# Designing a minibinder for a bacterial Pleckstrin homology domain-containing protein

The target is a bacterial Pleckstrin homology domain-containing protein from an Actinomycetes bacterium.

Target sequence: MAHVERFGTYVILSLSRTEKIFAFHGNIQVKFSELISVKPVKKVWTMKVLRGFRAPGTGLPFVVGLGTLRLRRGKNFMAVYGRKPGYVFTFSKGSFNQWIITPDNTPEEMAELFDGVFQPIVT

Starting binder sequence: HHHHGGGGEDDEKFKKLIKEILKVLFVQNIVLYILAKIIDKLVKEFGGSNENVSEKIYELYAKISLIVDFISLYFVIKPVKEYLKKVNQ

Structure prediction before any mutation:
């Protein structure tokens, strides 16, 4: 399962070996200064969240989504499992516009790591 | 000497299941790769700088990709159910 961490001025999306194979992609490192927002989402498996056309990668609806979502302008990275809540990371630049992930980090850890860019869930 | 033959048979059934799943995922990737090449060509031929046409082409292929994923899910679920039925016998 994907894991998010901060190392110095970087945000790192760490993938397991199996995840790298099925996503056709390695770990992703982005400068924290390029991270615009982290938005928790209750339902990841929607056309609004998982926009675009996946190539390359693996997709089984509601079970697993790993890989690159191609958009008309740019691309998003997905690493999502099951029907659980996830997070949308939005970046100002870099190879991916967004990450859509269901990481193994706790909600408390996510809020602490990304304080200042973390958007609350609207009640 | 061995009193049981079931261990080797169960291991072969599991390996066969994994191979069937990997085949489905391999075919899925090939299909979507071919579609990606087609969408790139269509956007170049008909989209150009016209963002409405390019957006509609991408929307169509996103829907096709979703259909491919549901078909793939069906082809994964069937052998998983068969494997679980045999293991529980």
């Amino acid at each position: 399962m994907a894991h998010v961490e901060r190392f110095g001025t970087y945000v790192i999306l760490s993938l397991s070996r199996t995840e790298k194979i099925f996503a056709f992609h390695g770990n992703i490192q982005v400068k924290f200064s390029e991270l615009i927002s982290v938005k928790p989402v209750k339902k990841v498996w929607t056309m609004k969240v998982l926009r675009g056309f996946r190539a390359p990668g693996t997709g089984l609806p509601f079970v697993v989504g790993l890989g690159t979502l191609r958009l008309r302008r740019g691309k998003n990275f997905m690493a999502v499992y099951g029907r659980k809540p996830g997070y949308v990371f939005t970046f100002s630049k870099g190879s991916f516009n967004q990450w859509i992930i269901t990481p193994d980090n706790t909600p408390e850890e996510m809020a602490e790591l990304f304080d200042g860019v973390f958007q609350p869930i609207v009640t | 000497h061995h009193h049981h033959g079931g261990g080797g048979e169960d291991d072969e059934k599991f390996k066969k299941l994994i191979k069937e799943i990997l085949k489905v995922l391999f075919v899925q990737n090939i299909v979507l790769y071919i579609l990606a090449k087609i969408i790139d060509k269509l956007v170049k031929e008909f989209g150009g700088s016209n963002e409405n046409v390019s957006e509609k082409i991408y929307e169509l292929y996103a829907k096709i990709s979703l259909i491919v994923d549901f078909i793939s899910l069906y082809f994964v679920i069937k052998p998983v159910k068969e494997y679980l039925k045999k293991v529980n016998q």

Every structure and binding outcome here comes from computation rather than experimental measurement.

1. In the binder's second helix, S54 rests against target R72, and F70 against target P61 and F62. Would S54W+F70V strengthen the binder's grip? No, the predicted grip is far weaker, and the starting design remains the current lead. W54 only grazes R72, and V70 has no lasting contact with the target. Lost aromatic packing at 70 is a plausible cause, though the bulky tryptophan may share the blame.

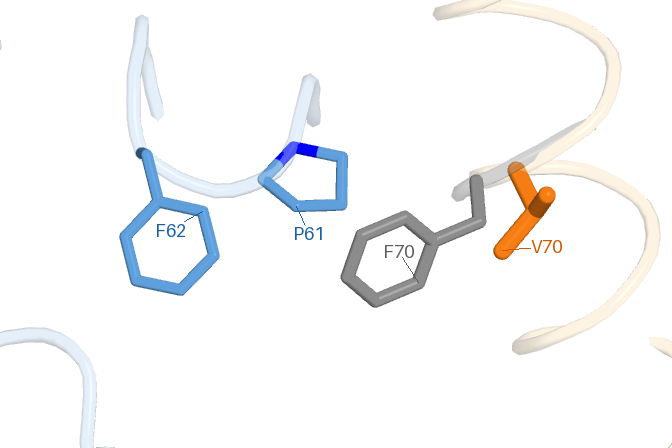
F70V near target P61 and F62, with the old side chain in gray, the new one in orange and target residues in blue. Only one of the repeated predictions is pictured each time, with dashes for its possible hydrogen bonds; the text counts only contacts that most of the models share.

2. Farther along that helix, binder L73 lies against target L60 and P61. Is binding better after L73Y, or not? It is predicted to be worse. The tyrosine trades both partners for target V63. Elsewhere, binder L32 and Y61 lose their packing with target F53, while binder N29 gains some with target G57. A larger side chain with a polar tip may sit poorly on this nonpolar patch.

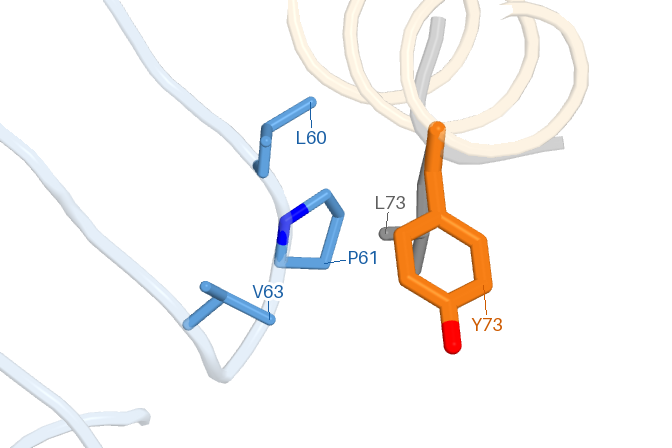
L73Y with target L60, P61 and V63.

3. L73Q replaces the same leucine, beside target L60 and P61, with a polar side chain of similar size. Is binding tighter, looser or the same? Looser, by prediction. Q73 touches P61 and hydrogen-bonds to its backbone but lets go of L60, and packing around target F53 and R72 also changes. The new bond apparently cannot repay the lost hydrophobic contact.

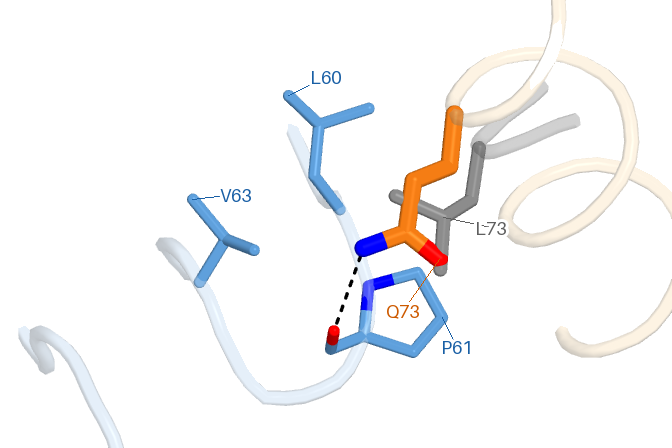
L73Q with target L60, P61 and V63.

4. Binder Y61, in the second helix, leans on F53 in a target loop. Is Y61A, which removes the tyrosine's ring, a gain or a loss for binding? A predicted gain, and this design becomes the current lead. A61 still reaches F53, so the contacts alone do not explain the improvement. Perhaps a methyl group leaves the target's ring more room to settle between the binder's helices.

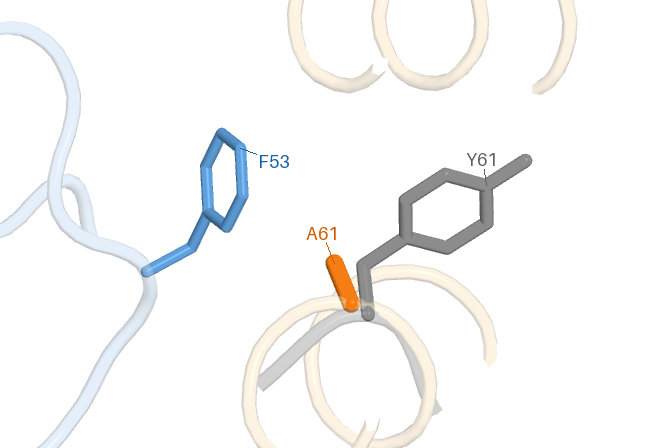
Y61A beside target F53.

5. In the first helix, binder L32 now only brushes target F53, R54 and A55, while binder L73 still meets target L60 and P61. What happens to binding with L32Y+L73Y? Modelled binding gets weaker. Y32 settles against R54, and Y73 again exchanges its partners for target V63. Since L73Y is unfavorable alone, it may account for the loss, leaving the effect of L32Y unknown.

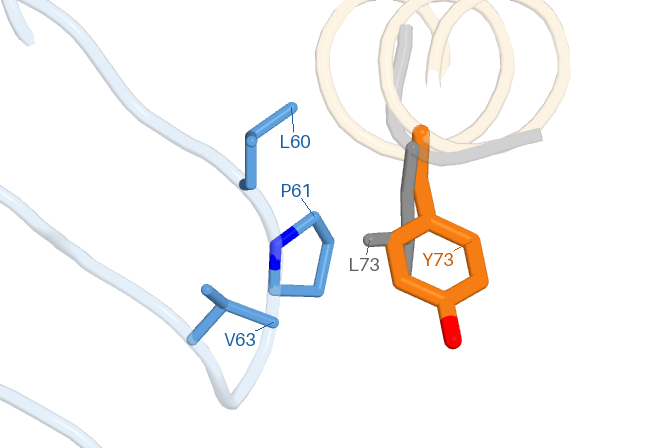
The L73Y substitution of this pair, with target L60, P61 and V63.

6. Binder S54 places a small polar side chain against target R72. Would S54A strengthen the grip? Yes, predicted binding strengthens, and S54A joins Y61A in the current lead. A54 keeps the same partner, so no new contact accounts for the gain. Alanine favors a helix more than serine does, and its methyl group may better suit the hydrocarbon portion of the arginine.

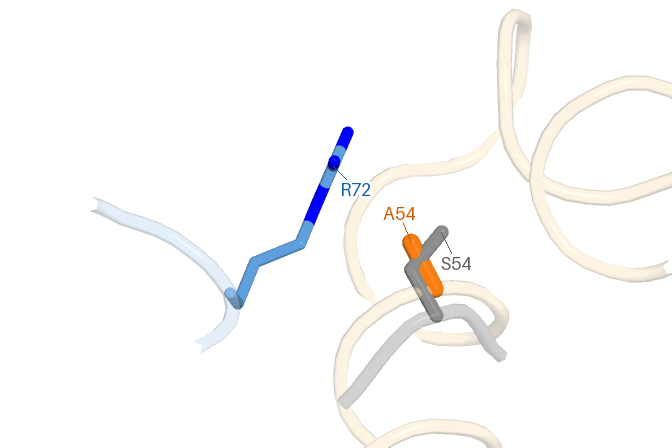
S54A beside target R72.

7. Binder N29, in the first helix, touches target P56 and hydrogen-bonds to the backbone of target G57. Is binding better after N29W, or not? Not better; the prediction is about unchanged, so N29 stays. W29 instead lies against target F22 and F24 and hydrogen-bonds to target T58. Binder Q28 and L32 lose packing with target G59 and R54, respectively. The gains and losses seem to cancel.

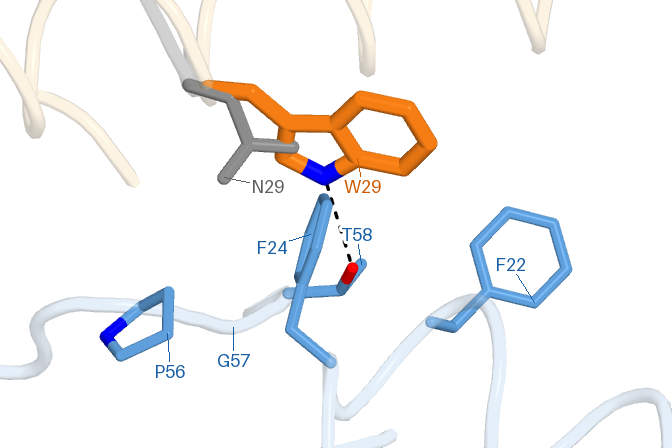
N29W among target F22, F24, P56, G57 and T58.

8. Binder V43 scarcely reaches target R72, whereas binder Y58 spans target R70, L71 and R72 and hydrogen-bonds to R70. What is the verdict on V43L+Y58V: tighter, looser or the same? Looser, as computed. L43 remains marginal, and V58 keeps L71 and R72 but loses R70. The packing of binder Q28 and L32 slips too. Losing the tyrosine's reach is the likelier cause, although neither substitution is tested alone.

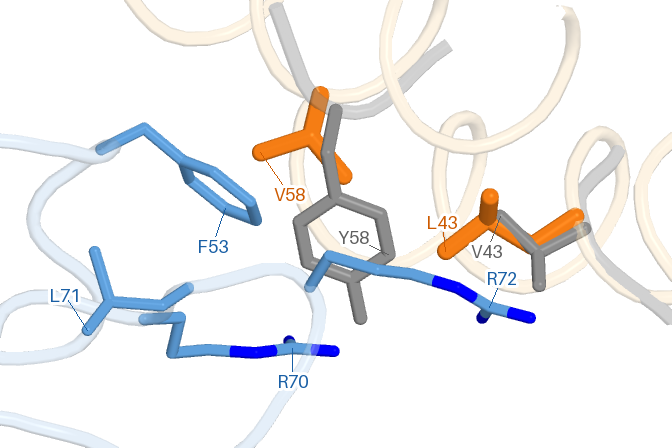
V43L+Y58V with target F53, R70, L71 and R72.

9. In the second helix, binder S65 nestles against target F53 and R54 and hydrogen-bonds to the R54 backbone. Would you call S65Q a gain or a loss? The prediction points to a loss. Q65 preserves those interactions, but binder Q28 and L32 lose packing with target G59 and R54. The same packing disappears without penalty in trial 7, so the contacts leave this result largely unexplained.

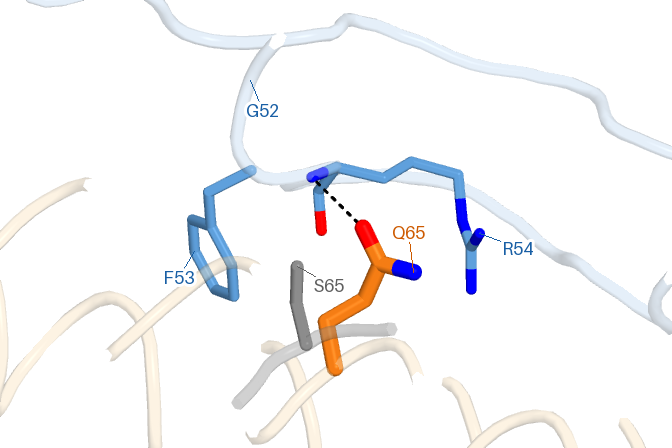
S65Q with target G52, F53 and R54.

10. From the first helix, binder Q28 hydrogen-bonds to target R54 and to the backbone of target G59, against which it also rests. What happens if we go with Q28E? Predicted binding gets much weaker, even though E28 forms a salt bridge with R54 and keeps a backbone bond to G59. Taking a charge out of water may cost more than the bridge returns, particularly as binder D69 already pairs with that arginine.

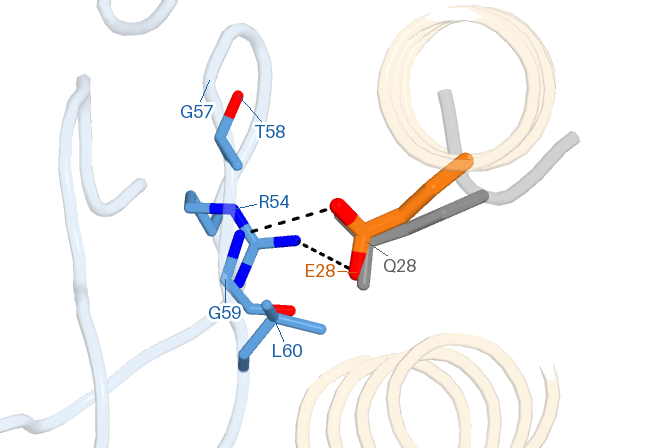
Q28E with target R54, G57, T58, G59 and L60.

11. Binder A61 touches target F53. Would A61L, which offers that ring more hydrophobic surface, strengthen the grip? No, the modelled grip weakens sharply. L61 still contacts F53, so a missing partner is not the explanation. With alanine outperforming both tyrosine and leucine, the likely lesson is that space is tight here, and leucine's branched shape may be especially awkward.

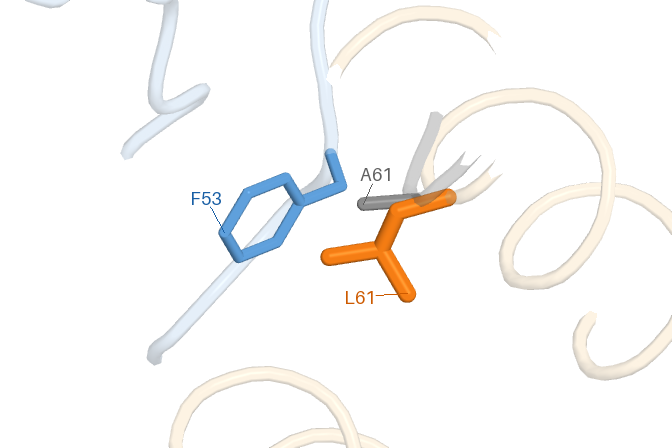
A61L beside target F53.

12. Early in the second helix, binder E51 lies against target R72 and R73 and forms salt bridges with both. Is binding better after E51Y, or not? It is computed to be worse. Y51 finds no stable partner on the target. Losing the attraction to this positively charged loop may contribute, but one substitution cannot separate the absence of glutamate from a poor fit of tyrosine.

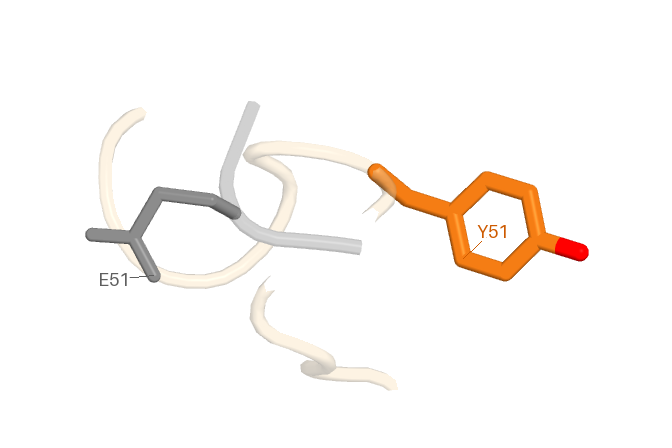
E51Y, with the old binder overlaid on the new pose and no target residue near enough to draw.

13. Binder A36, in the first helix, is another neighbor of target F53. Does A36H make binding tighter, looser or the same? About the same in the prediction, so the current lead stands. H36 touches target F53, R54, A55 and R70, with hydrogen bonds to R70 and the R54 backbone. More contacts need not mean a better design: the cost of burying a polar ring may offset them.

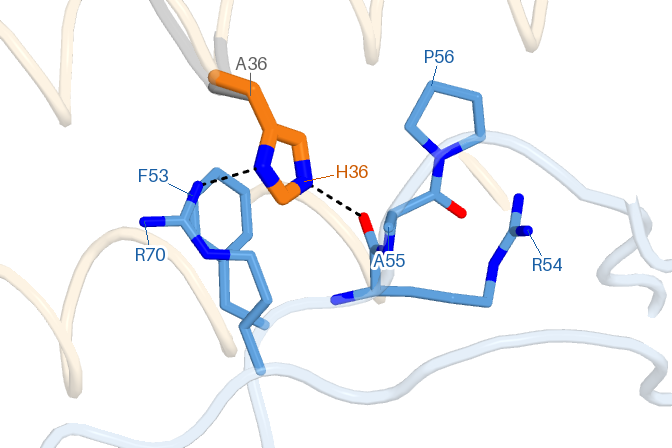
A36H among target F53, R54, A55, P56 and R70.

14. Binder A36 and I39 sit about a helical turn apart, both against target F53. Is A36E+I39L a gain or a loss, in your view? It is a predicted gain, and both substitutions enter the current lead. Both residues retain F53, while E36 adds packing and a salt bridge with target R70. Binder L32 gains target F53 and P56, though binder Q28 loses its packing with target G59. The charge pairing and a snugger fit around F53 could each help, and neither substitution can claim the credit alone.

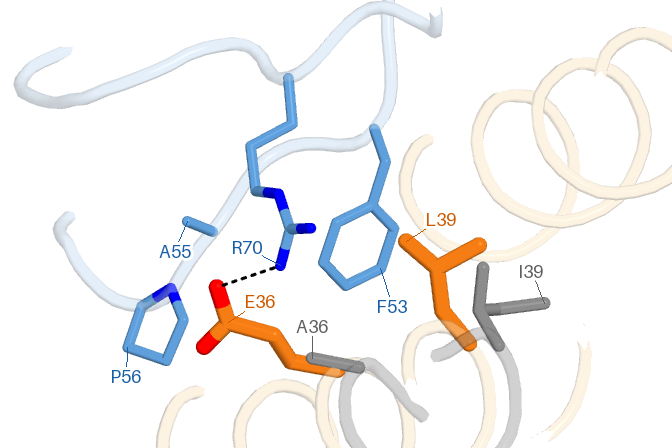
A36E+I39L with target F53, A55, P56 and R70.

15. Binder E51 still forms salt bridges with target R72 and R73. What happens when E51R reverses its charge? Very little; predicted binding is roughly unchanged, and E51 is kept. R51 gives up the bridges and puts a positive charge near R73, so the contacts do not explain this tolerance. The bridges seem dispensable in the current lead, which cautions against blaming the E51Y result solely on their loss.

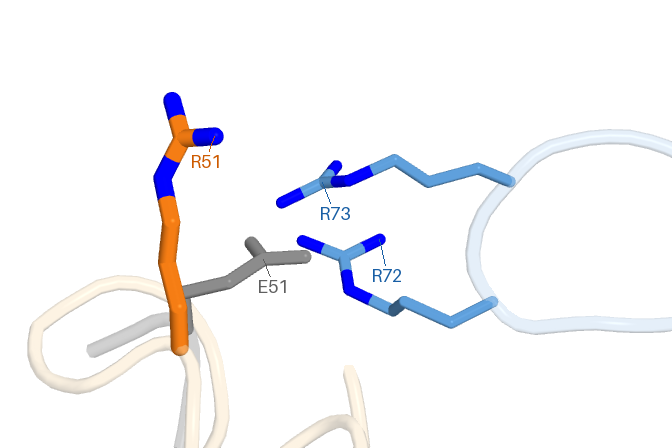
E51R with target R72 and R73.

16. Binder V43, late in the first helix, makes only glancing contact with target R72. Would V43E strengthen the grip? No, computed binding stays roughly where it was, and the substitution is not carried forward. E43 does form a salt bridge with R72. At the edge of an interface, water competes for both charges, which may leave little net benefit.

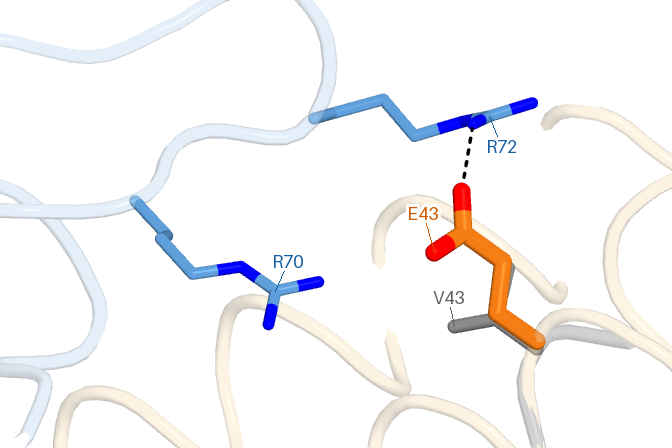
V43E with target R70 and R72.

17. Binder L73 continues to cover target L60 and P61. Is binding better after L73F, or not? Not better; it is predicted to be about level, so leucine stays. F73 keeps P61 and exchanges L60 for target V63. Because phenylalanine is tolerated where tyrosine and glutamine are not, a fully nonpolar side chain seems to matter more than exact size or contact with L60.

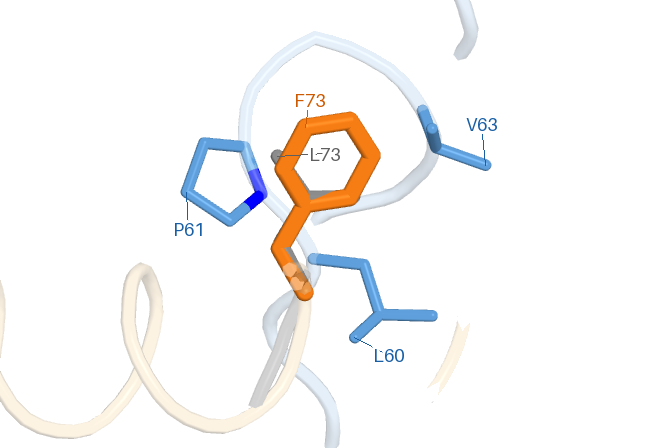
L73F with target L60, P61 and V63.

18. Binder L22 meets target F22, and binder S65 touches target F53 and R54, hydrogen-bonding to the latter's backbone. What is your verdict on L22M+S65Y: tighter, looser or the same? Much the same, as modelled, and neither substitution is kept. Both residues retain their packing partners, but the backbone bond goes, as does some neighboring packing with target P56 and R54. The ring may compensate, or M22 may mask a cost. Size alone is therefore a doubtful explanation for the S65Q result.

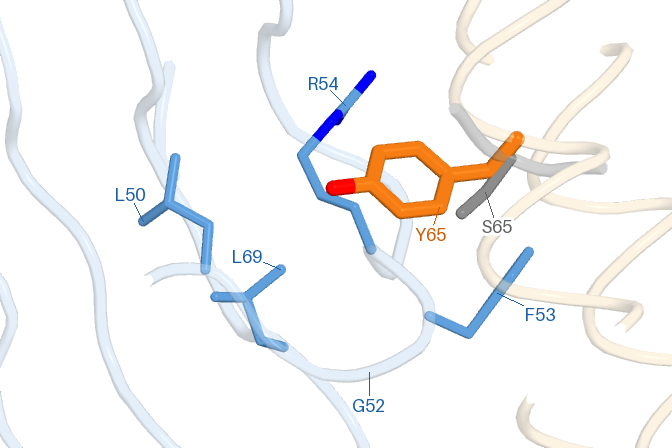
S65Y with target L50, G52, F53, R54 and L69.

The best design carries A36E+I39L+S54A+Y61A. Its interface is modelled with confidence, and it is predicted to bind far better than the starting design.

Final binder sequence: HHHHGGGGEDDEKFKKLIKEILKVLFVQNIVLYILEKILDKLVKEFGGSNENVAEKIYELAAKISLIVDFISLYFVIKPVKEYLKKVNQ

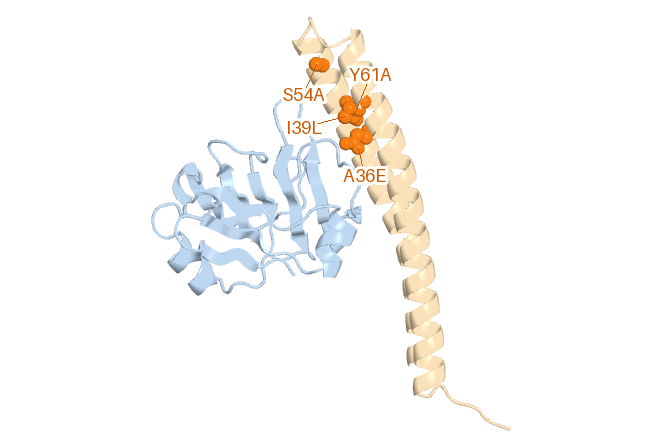
The whole final complex, with the target in pale blue, the binder in pale orange and the side chains that differ from the start as orange spheres.

The predictions favor a binder whose two helices surround target F53 without crowding it. Binder L32, L35, E36 and L39 line one side, with A61 and S65 on the other. Alanine is the best residue tried at binder position 61, and also at 54, beside target R72. Target R70 is served by the ring and hydrogen bond of binder Y58 and by the acidic binder residues D40 and E36, the latter supported only in combination with L39.

Along the target's neighboring backbone, the predictions favor a neutral glutamine at binder position 28, while binder D69 supplies the charge for target R54. The hydrophobic stretch from target L60 to F62 suits nonpolar binder residues: leucine or phenylalanine at 73, and probably phenylalanine at 70. Binder L22 and L25 cover target F22.

The binder substitutions to avoid, on these predictions, are leucine or tyrosine at 61, glutamate at 28, polar groups at 73, glutamine at 65 and tyrosine at 51. Shrinking Y58 or F70 to valine also looks risky, though each is tested only in a pair. An extra salt bridge or hydrogen bond does not by itself promise better predicted binding.